The target is a gelsolin-like domain-containing protein from Candidatus Thorarchaeota: MVNALEMQDDGTSKSVCLNKNTLVSDRVFCVVDNEGKNVFLWLGKEAPVRKRFVGAQTASKLRDEQGTGFRVRSLDEGSEPPQFFNSLEHEEC

The starting binder is a nanobody, numbered sequentially along its chain: QLQLVESGGGLVQAGGSMRLSCAASRNIKLLEVGWHRQAPGKQRELVAKILFFQISYADSVKGRFTISRDNTKNTVYLQMNSLKVEDTAVYYCAAEDSSGRYAYWGQGTQVTVSS

Structure prediction before any mutation:
Amino acid sequence: MVNALEMQDDGTSKSVCLNKNTLVSDRVFCVVDNEGKNVFLWLGKEAPVRKRFVGAQTASKLRDEQGTGFRVRSLDEGSEPPQFFNSLEHEEC
Amino acid sequence: QLQLVESGGGLVQAGGSMRLSCAASRNIKLLEVGWHRQAPGKQRELVAKILFFQISYADSVKGRFTISRDNTKNTVYLQMNSLKVEDTAVYYCAAEDSSGRYAYWGQGTQVTVSS
């Protein structure tokens, strides 16, 4: 399980502990993959437009904070690459 | 397990300044970290918190205290200016777990403000 940010309706983020089994279809998460230099923006298939928008803004800010060639990768639920699931396998929480 | 260690406390005169540090044993950039304080005989209170770019303060310290984070050192700071005698307390650094509760606590650092 890894530390991640969950997007809230009010434009704020909540710190969460995330693995494959805690992904929820009506939510949006940001995950930092240090090994691959990715900020993954995970979009639940039922996530509201507002959460998706806030997520994109947050992912961009996370990428900029890393400062070392990170990129944002937007991922739709059900179409995640294996690299995304591998990034959740760390013991951070 | 996450370990948090506070430092920087001590004795200071009213009107003075002091910076507290909270060193974490691992990366905390995506964790909500809060500074809390407890004066003798009083309940512990949240003073300031930070998650990513999101910062908030208790009304009693707004404009005087500044929370910040240095991710390269896994450290959260509390800059305390214009200190008052009522700021005297043990200051604790704490981090939230996935449930939204402060589950990881340091041992605390004493701040004493003399008149």
């Amino acid at each position: 399980m890894v530390n991640a940010l969950e997007m809230q309706d009010d434009g704020t983020s909540k710190s969460v502990c995330l693995n494959k089994n805690t992904l929820v279809s009506d939510r949006v998460f940001c995950v930092v993959d240090n090994e691959g230099k990715n900020v993954f923006l995970w979009l639940g298939k039922e996530a509201p437009v507002r959460k998706r928008f806030v997520g994109a803004q947050t992912a961009s800010k996370l990428r900029d904070e890393q400062g070392t060639g990170f990129r944002v990768r937007s991922l739709d639920e059900g179409s995640e690459p294996p690299q995304f699931f591998n990034s959740l396998e760390h013991e951070e929480c | 397990q996450l370990q948090l260690v506070e430092s920087g406390g001590g004795l200071v005169q009213a009107g003075g300044s002091m910076r507290l540090s909270c060193a974490a044993s691992r990366n905390i950039k995506l964790l909500e970290v809060g500074w809390h304080r407890q004066a003798p005989g009083k309940q512990r209170e949240l003073v300031a918190k930070i998650l990513f770019f999101q910062i908030s303060y208790a009304d009693s310290v707004k404009g005087r205290f500044t929370i910040s984070r240095d991710n390269t050192k896994n450290t959260v700071y509390l800059q305390m200016n214009s200190l008052k005698v009522e700021d005297t307390a043990v200051y604790y650094c704490a981090a939230e777990d996935s449930s939204g509760r402060y589950a990881y606590w340091g041992q605390g650092t004493q701040v004493t403000v003399s008149s």

The site combines strands, which carry target Asn3 to Leu5 and Thr12 to Cys17, with a helical surface running from Thr58 to Gln66. The nanobody meets both mainly through CDR1 and CDR2. All structures and binding changes here are computational predictions, not observations. Each trial mutates the working design, the best binder so far, and only an improvement is carried forward.

We begin in CDR2, where Leu51 rests on target Leu5, Lys14 and Ser15, and Phe52 spans target Leu5, Thr58, Lys61, Leu62 and Glu65. Does Leu51Gln/Phe52Leu impair binding? Yes, predicted binding is severely impaired. No reliable complex emerges, so we can only infer that a polar side chain at 51, a smaller one at 52, or both give up important hydrophobic contact.

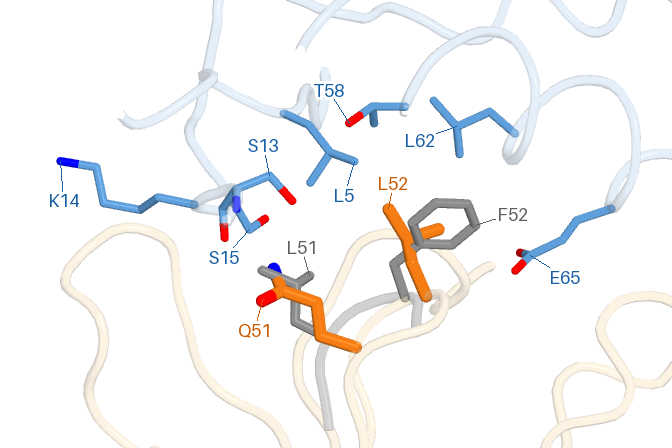
Leu51Gln/Phe52Leu near target Leu5, Lys14 and Leu62, with old side chains gray, new ones orange and target residues blue. Each close-up shows one of several predicted models, with close polar atoms joined by dashes; the discussion ignores those that don't recur across predictions.

In CDR1, Lys29 hydrogen-bonds to target Gln66. After Lys29Leu, does the nanobody bind more or less avidly? Far more avidly, the model predicts, and this becomes the working design. Leu29 lies against target Leu62 and Glu65, although Glu65 loses its contact with binder Phe52 and its salt bridge to framework Arg69. Covering nonpolar helix surface probably outweighs these losses.

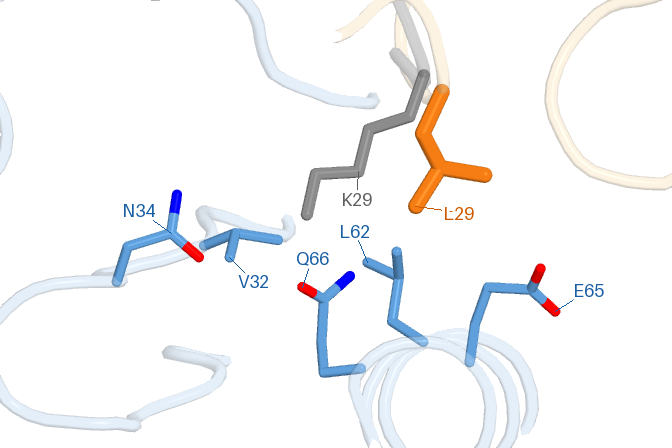
Lys29Leu beside target Leu62, Glu65 and Gln66.

Glu32 in CDR1 only grazes target Ser15, part of the strand patch under binder Leu51. Is the Glu32Asp/Leu51Asp variant worse at binding than the working design? Yes, it is predicted to be far worse. Its placement is uncertain, but burying a carboxylate against target Leu5 would plausibly be costly.

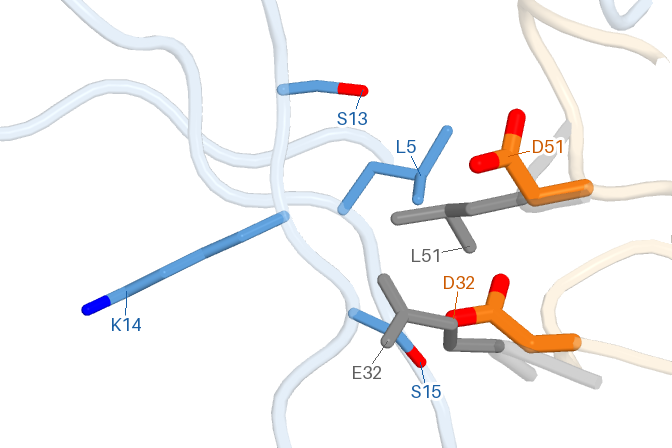
Glu32Asp/Leu51Asp near target Leu5, Lys14 and Ser15.

Leu30 in CDR1 touches target Asn3 and Leu5, and its backbone hydrogen-bonds to Ser15. Does Leu30Trp impair binding? Yes, greatly, in the model. Tryptophan also reaches target Ala4 and Val32, but binder Arg26 loses its hydrogen bonds and Leu29 leaves target Leu62. The bulky ring seems to unsettle the surrounding loop.

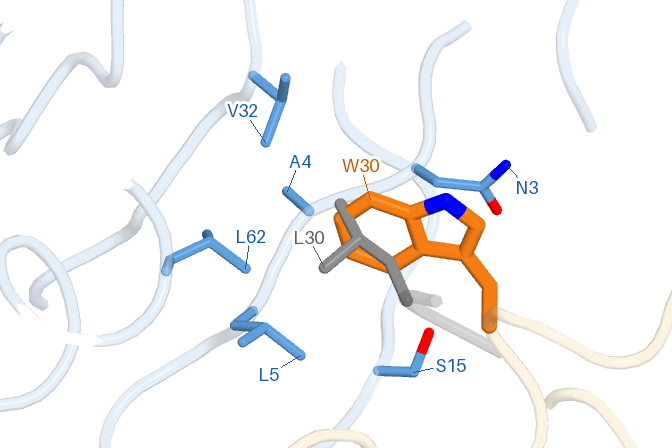
Leu30Trp among target Asn3, Ala4, Leu5 and Val32.

Leu29 meets target Leu62 and Glu65, while Leu51 covers the strands around target Leu5. After Leu29Tyr/Leu51Asn, is binding more or less avid? Much less avid, by prediction. There is no dependable structure to inspect, and the loss of either leucine could be responsible.

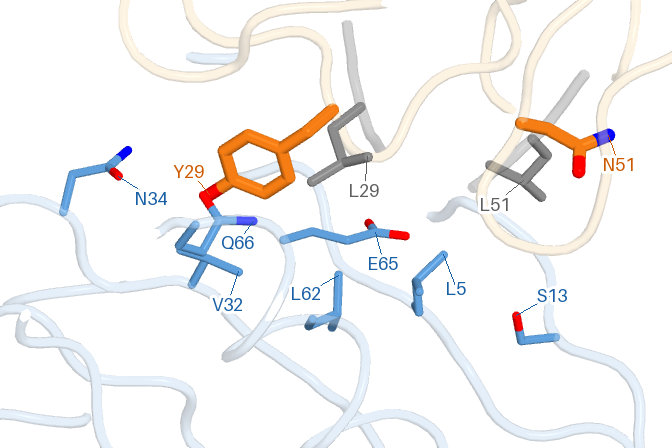
Leu29Tyr/Leu51Asn near target Leu5, Leu62 and Glu65.

Arg26 in CDR1 hydrogen-bonds to target Asn3 and the backbone of Glu92, and Phe52 bridges target Leu5 and the helix. Is Arg26Ser/Phe52Glu worse at binding than the working design? Yes, the computed result is far worse. Ser26 makes no lasting contact, and Glu52, though still touching target Leu5 and Leu62, sits near the like charge of Glu65. Repulsion and lost hydrogen bonds may both contribute, despite the return of binder Arg69's salt bridge.

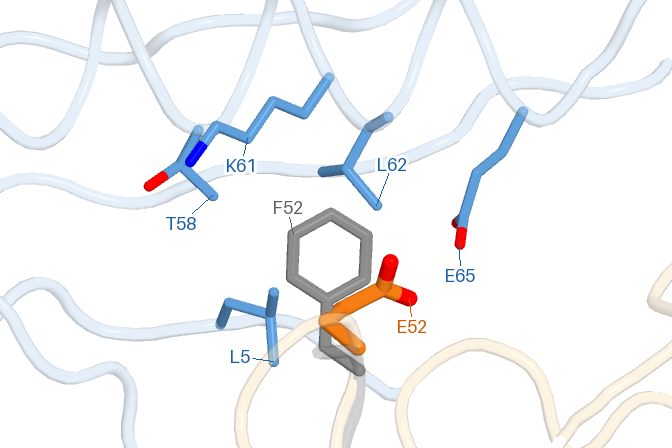
Phe52Glu near target Leu5, Leu62 and Glu65.

Return to Leu51 on the target's strands and Phe52 against its helix. Does Leu51Lys/Phe52Met impair binding? Yes, predicted binding falls sharply. The model cannot settle on a complex. Methionine is still hydrophobic but lacks the flat ring, and lysine brings charge to a nonpolar contact, so either may be at fault.

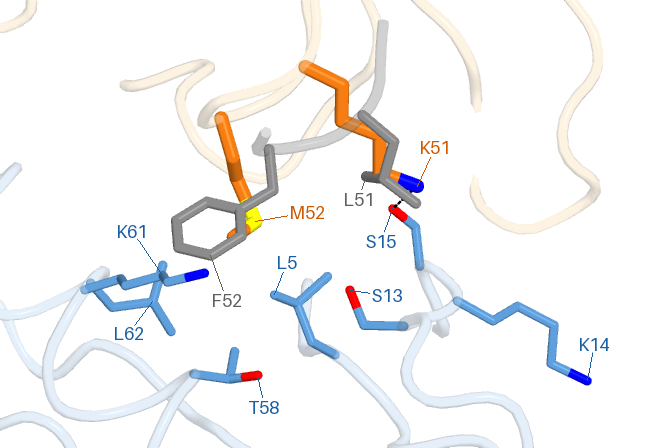
Leu51Lys/Phe52Met near target Leu5, Lys14 and Lys61.

Now take Leu51 alone, with its contacts to target Leu5, Lys14 and Ser15. After Leu51Tyr, does the nanobody bind more or less avidly? Far less avidly, according to the model. Again the arrangement is unresolved, but here a single mutation is responsible. The space probably suits a compact aliphatic side chain and cannot take a ring this large.

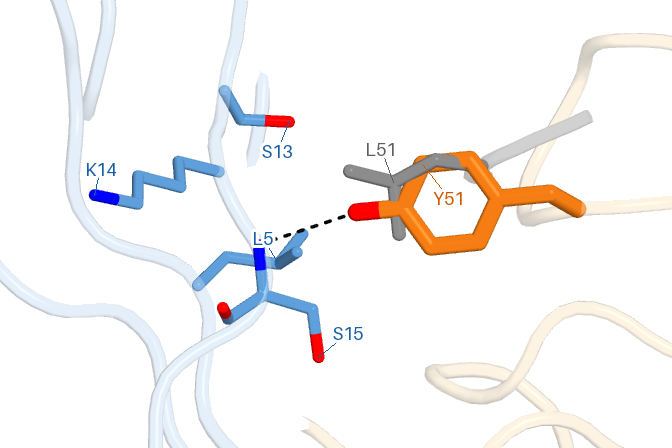
Leu51Tyr beside target Leu5, Lys14 and Ser15.

Arg26 bonds to target Asn3 and Glu92, and Leu30 lies on Asn3 and Leu5. Is Arg26Gly/Leu30Ile a poorer binder than the working design? Yes, it is predicted to be poorer. Ile30 keeps leucine's contacts and adds target Ala4, whereas Gly26 holds nothing steadily, which makes the missing arginine the likelier cause.

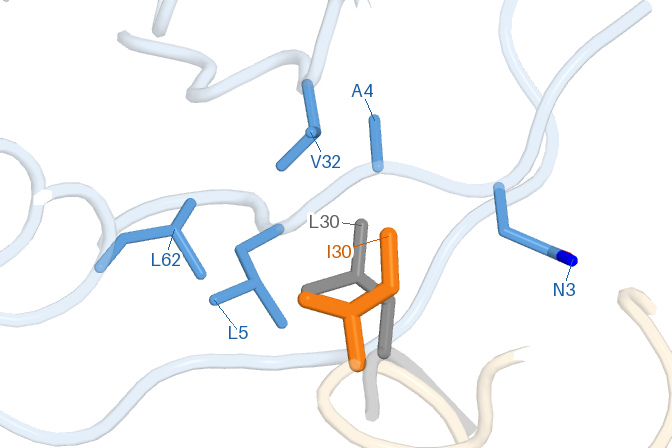
Leu30Ile among target Asn3, Ala4 and Leu5.

Phe52 touches target Leu5, Thr58, Lys61 and Leu62. Does Phe52Tyr impair binding? Yes, the predicted loss is large. Tyr52 hydrogen-bonds to the backbone of target Leu62 and stays against Lys61 and Leu62, but leaves Leu5 and Thr58. Accommodating the hydroxyl apparently draws the ring out of its hydrophobic seat.

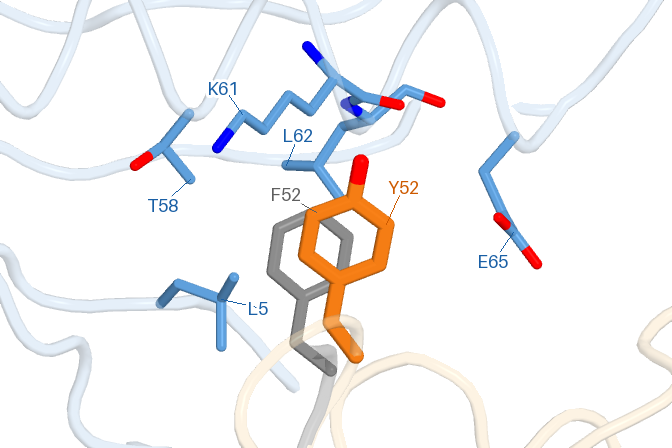
Phe52Tyr near target Leu5, Thr58, Lys61 and Leu62.

Phe53 in CDR2 leans on target Lys61, while Tyr102 in CDR3 has no stable contact. After Phe53Gln/Tyr102Trp, is binding more or less avid? More avid, the model suggests, and both mutations join the working design. Gln53 still meets Lys61, and Trp102 remains unengaged. Binder Leu30 gains target Ala4, Phe52 trades target Thr58 for Glu65, and Arg69 regains its salt bridge. Glutamine may suit this charged surface better, but we cannot divide the credit between the two mutations.

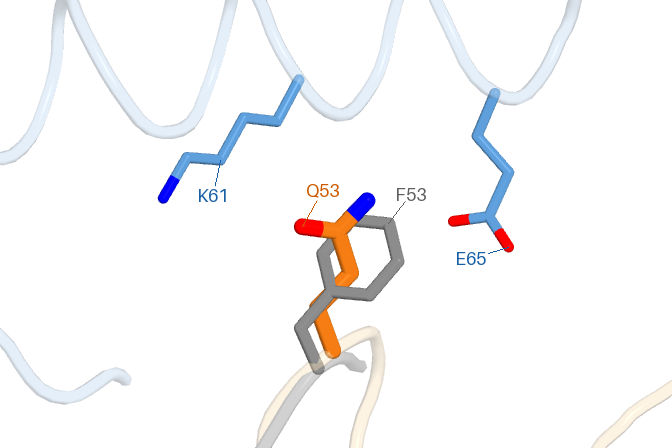
Phe53Gln beside target Lys61 and Glu65.

Leu31 in CDR1 touches target Asn3, and Gln54 in CDR2 lies along target Thr12 and Ser13, bonding to the latter's backbone. Is Leu31Asn/Gln54Asn worse at binding than the working design? Yes, far worse in the prediction. Asn31 hydrogen-bonds to target Asn3, but binder Arg26 loses its own bond there. The shorter Asn54 keeps the backbone bond while giving up packing against Ser13. The pair seems to swap one hydrogen bond for another at the cost of close fit.

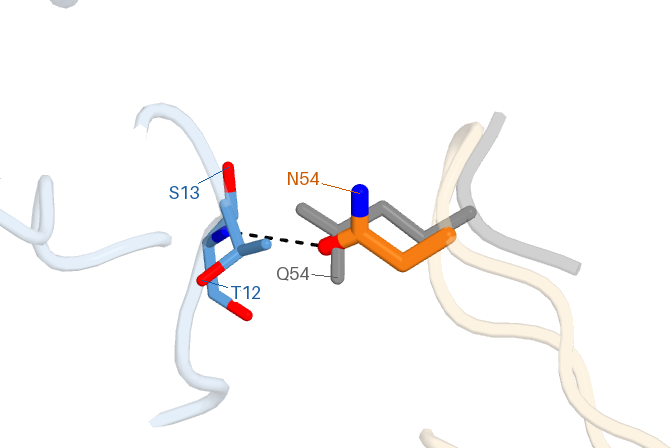
Gln54Asn beside target Thr12 and Ser13.

Leu30 now covers target Asn3, Ala4 and Leu5, and Ser98 in CDR3 touches target Cys17. Does Leu30Tyr/Ser98Val impair binding? Yes, modelled binding is much weaker. Tyr30 adds target Val32 and Val98 adds target Val16, yet binder Arg26 loses its bond to Asn3, Leu31 slips off Asn3, and Leu51 off Leu5. As with tryptophan, a ring at 30 probably displaces its neighbours.

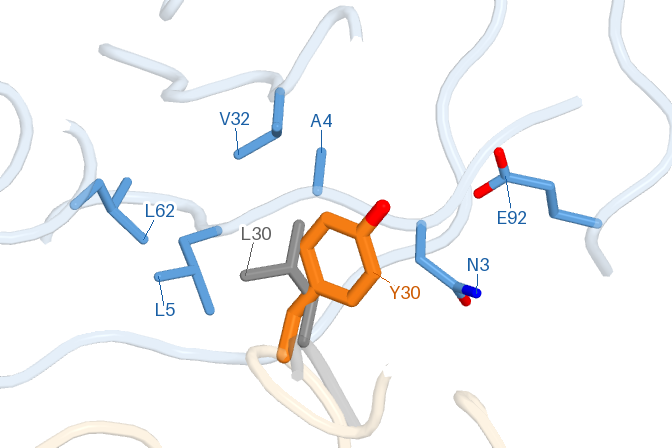
Leu30Tyr among target Asn3, Leu5 and Val32.

Leu31 sits against target Asn3, and Phe52 against target Leu5, Lys61, Leu62 and Glu65. After Leu31His/Phe52Asp, does the nanobody bind more or less avidly? Far less avidly, by computation. No trustworthy complex results. An acid among the target's leucines and near Glu65 is a plausible cause, though histidine may contribute.

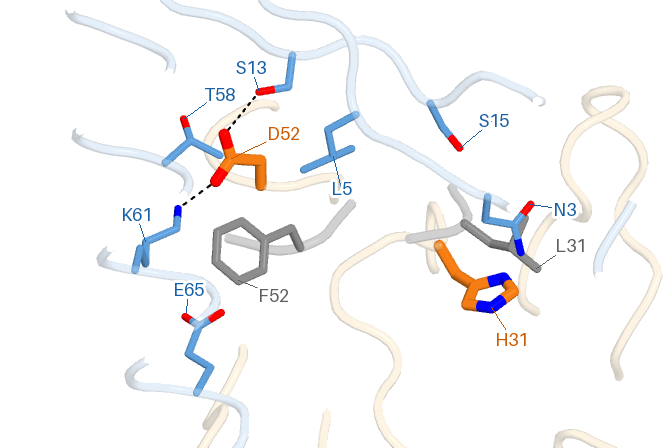
Leu31His/Phe52Asp near target Asn3, Leu5 and Glu65.

Gln53 contacts target Lys61, and Gln54 bonds to the backbone of target Ser13. Is Gln53Phe/Gln54Phe worse at binding than the working design? Yes, it is expected to be far worse. The rings keep the glutamines' packing partners, but Phe54 cannot make the hydrogen bond. Since earlier working designs carried Phe53, suspicion falls mainly on position 54.

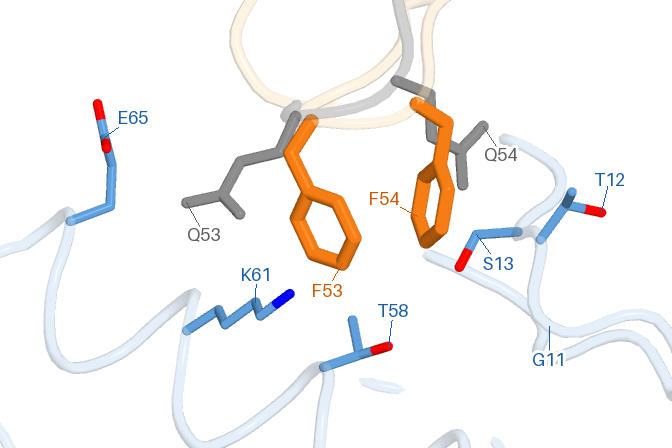
Gln53Phe/Gln54Phe near target Thr12, Ser13 and Lys61.

Consider again Arg26, bonded to target Asn3 and Glu92, and Leu51, resting on target Leu5, Lys14 and Ser15. Does Arg26Lys/Leu51Asp impair binding? Yes, the model predicts a severe loss. The binder cannot be placed reliably, as with every replacement of Leu51, which points more to the aspartate than to the lysine.

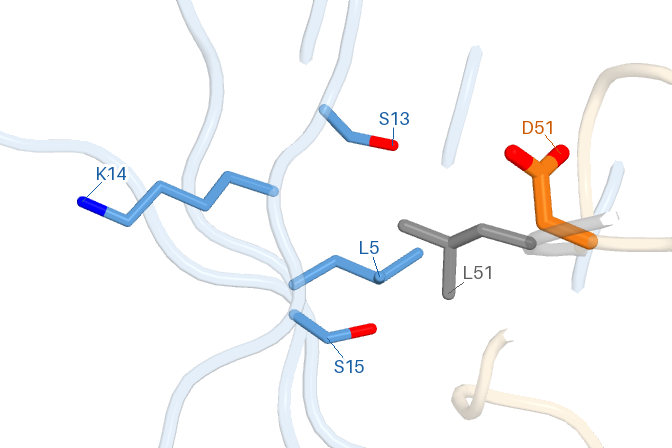
Leu51Asp beside target Leu5, Lys14 and Ser15.

Leu30 lies over target Asn3 to Leu5, and Gln53 against target Lys61. After Leu30Ile/Gln53Tyr, is binding more or less avid? Apparently neither; predicted binding is about the same, and the working design stays. Ile30 preserves leucine's contacts. Tyr53 touches and hydrogen-bonds to target Glu65, which loses its links to binder Phe52, Arg69 and Asn71, so gains and losses may cancel.

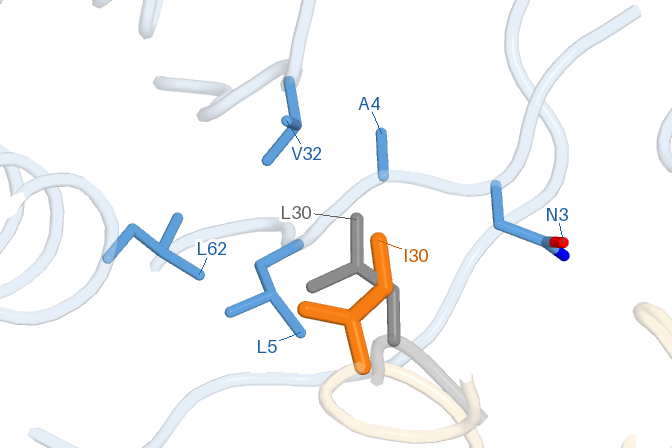
Leu30Ile near target Asn3, Ala4 and Leu5.

Leu31 touches target Asn3, while Glu32 now has no steady partner. Is Leu31Ile/Glu32Val worse at binding than the working design? No, it is predicted to be better, and both mutations are kept. Ile31 still meets Asn3, and the binder's Val32 merely brushes target Ser15. These contacts do not explain the gain, and neither mutation is tested alone.

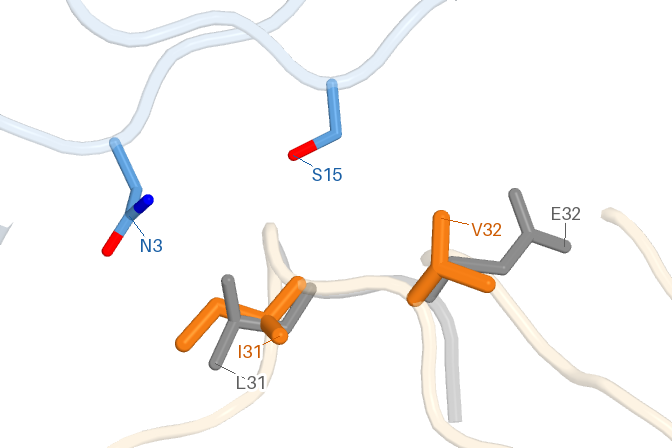
Leu31Ile/Glu32Val beside target Asn3 and Ser15.

The best design overall carries Lys29Leu/Leu31Ile/Glu32Val/Phe53Gln/Tyr102Trp, has a confidently modelled interface, and is predicted to bind far better than the start: QLQLVESGGGLVQAGGSMRLSCAASRNILLIVVGWHRQAPGKQRELVAKILFQQISYADSVKGRFTISRDNTKNTVYLQMNSLKVEDTAVYYCAAEDSSGRWAYWGQGTQVTVSS

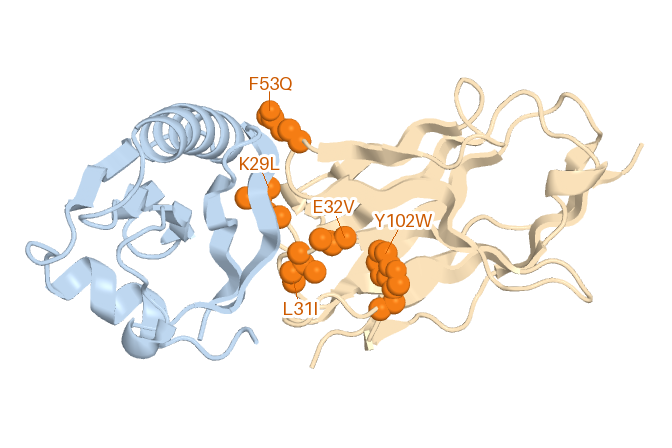
The final complex, with the target pale blue, the binder pale orange and side chains that differ from the start as orange spheres.

What, then, does this target want from a binder? The predictions favor a closely fitted hydrophobic centre: leucine at 29 against target Leu62, leucine or perhaps isoleucine at 30 over target Asn3 to Leu5, leucine at 51 on the strands, and phenylalanine at 52 between target Leu5 and the helix. Around it they favor polar partners, with Arg26 reaching target Asn3 and Glu92, Gln54 bonding to the backbone of target Ser13, and Gln53, Arg69 and Asn71 all engaging target Glu65 in the final model. Binder Ile31 with Val32, and Gln53 with Trp102, are supported only as pairs.

The predictions argue against aromatic rings at 30, against polar, charged or aromatic replacements at 51, and against an acid or even an added hydroxyl at 52. They also caution that a new contact is worth little when making it pulls neighbouring residues away from theirs.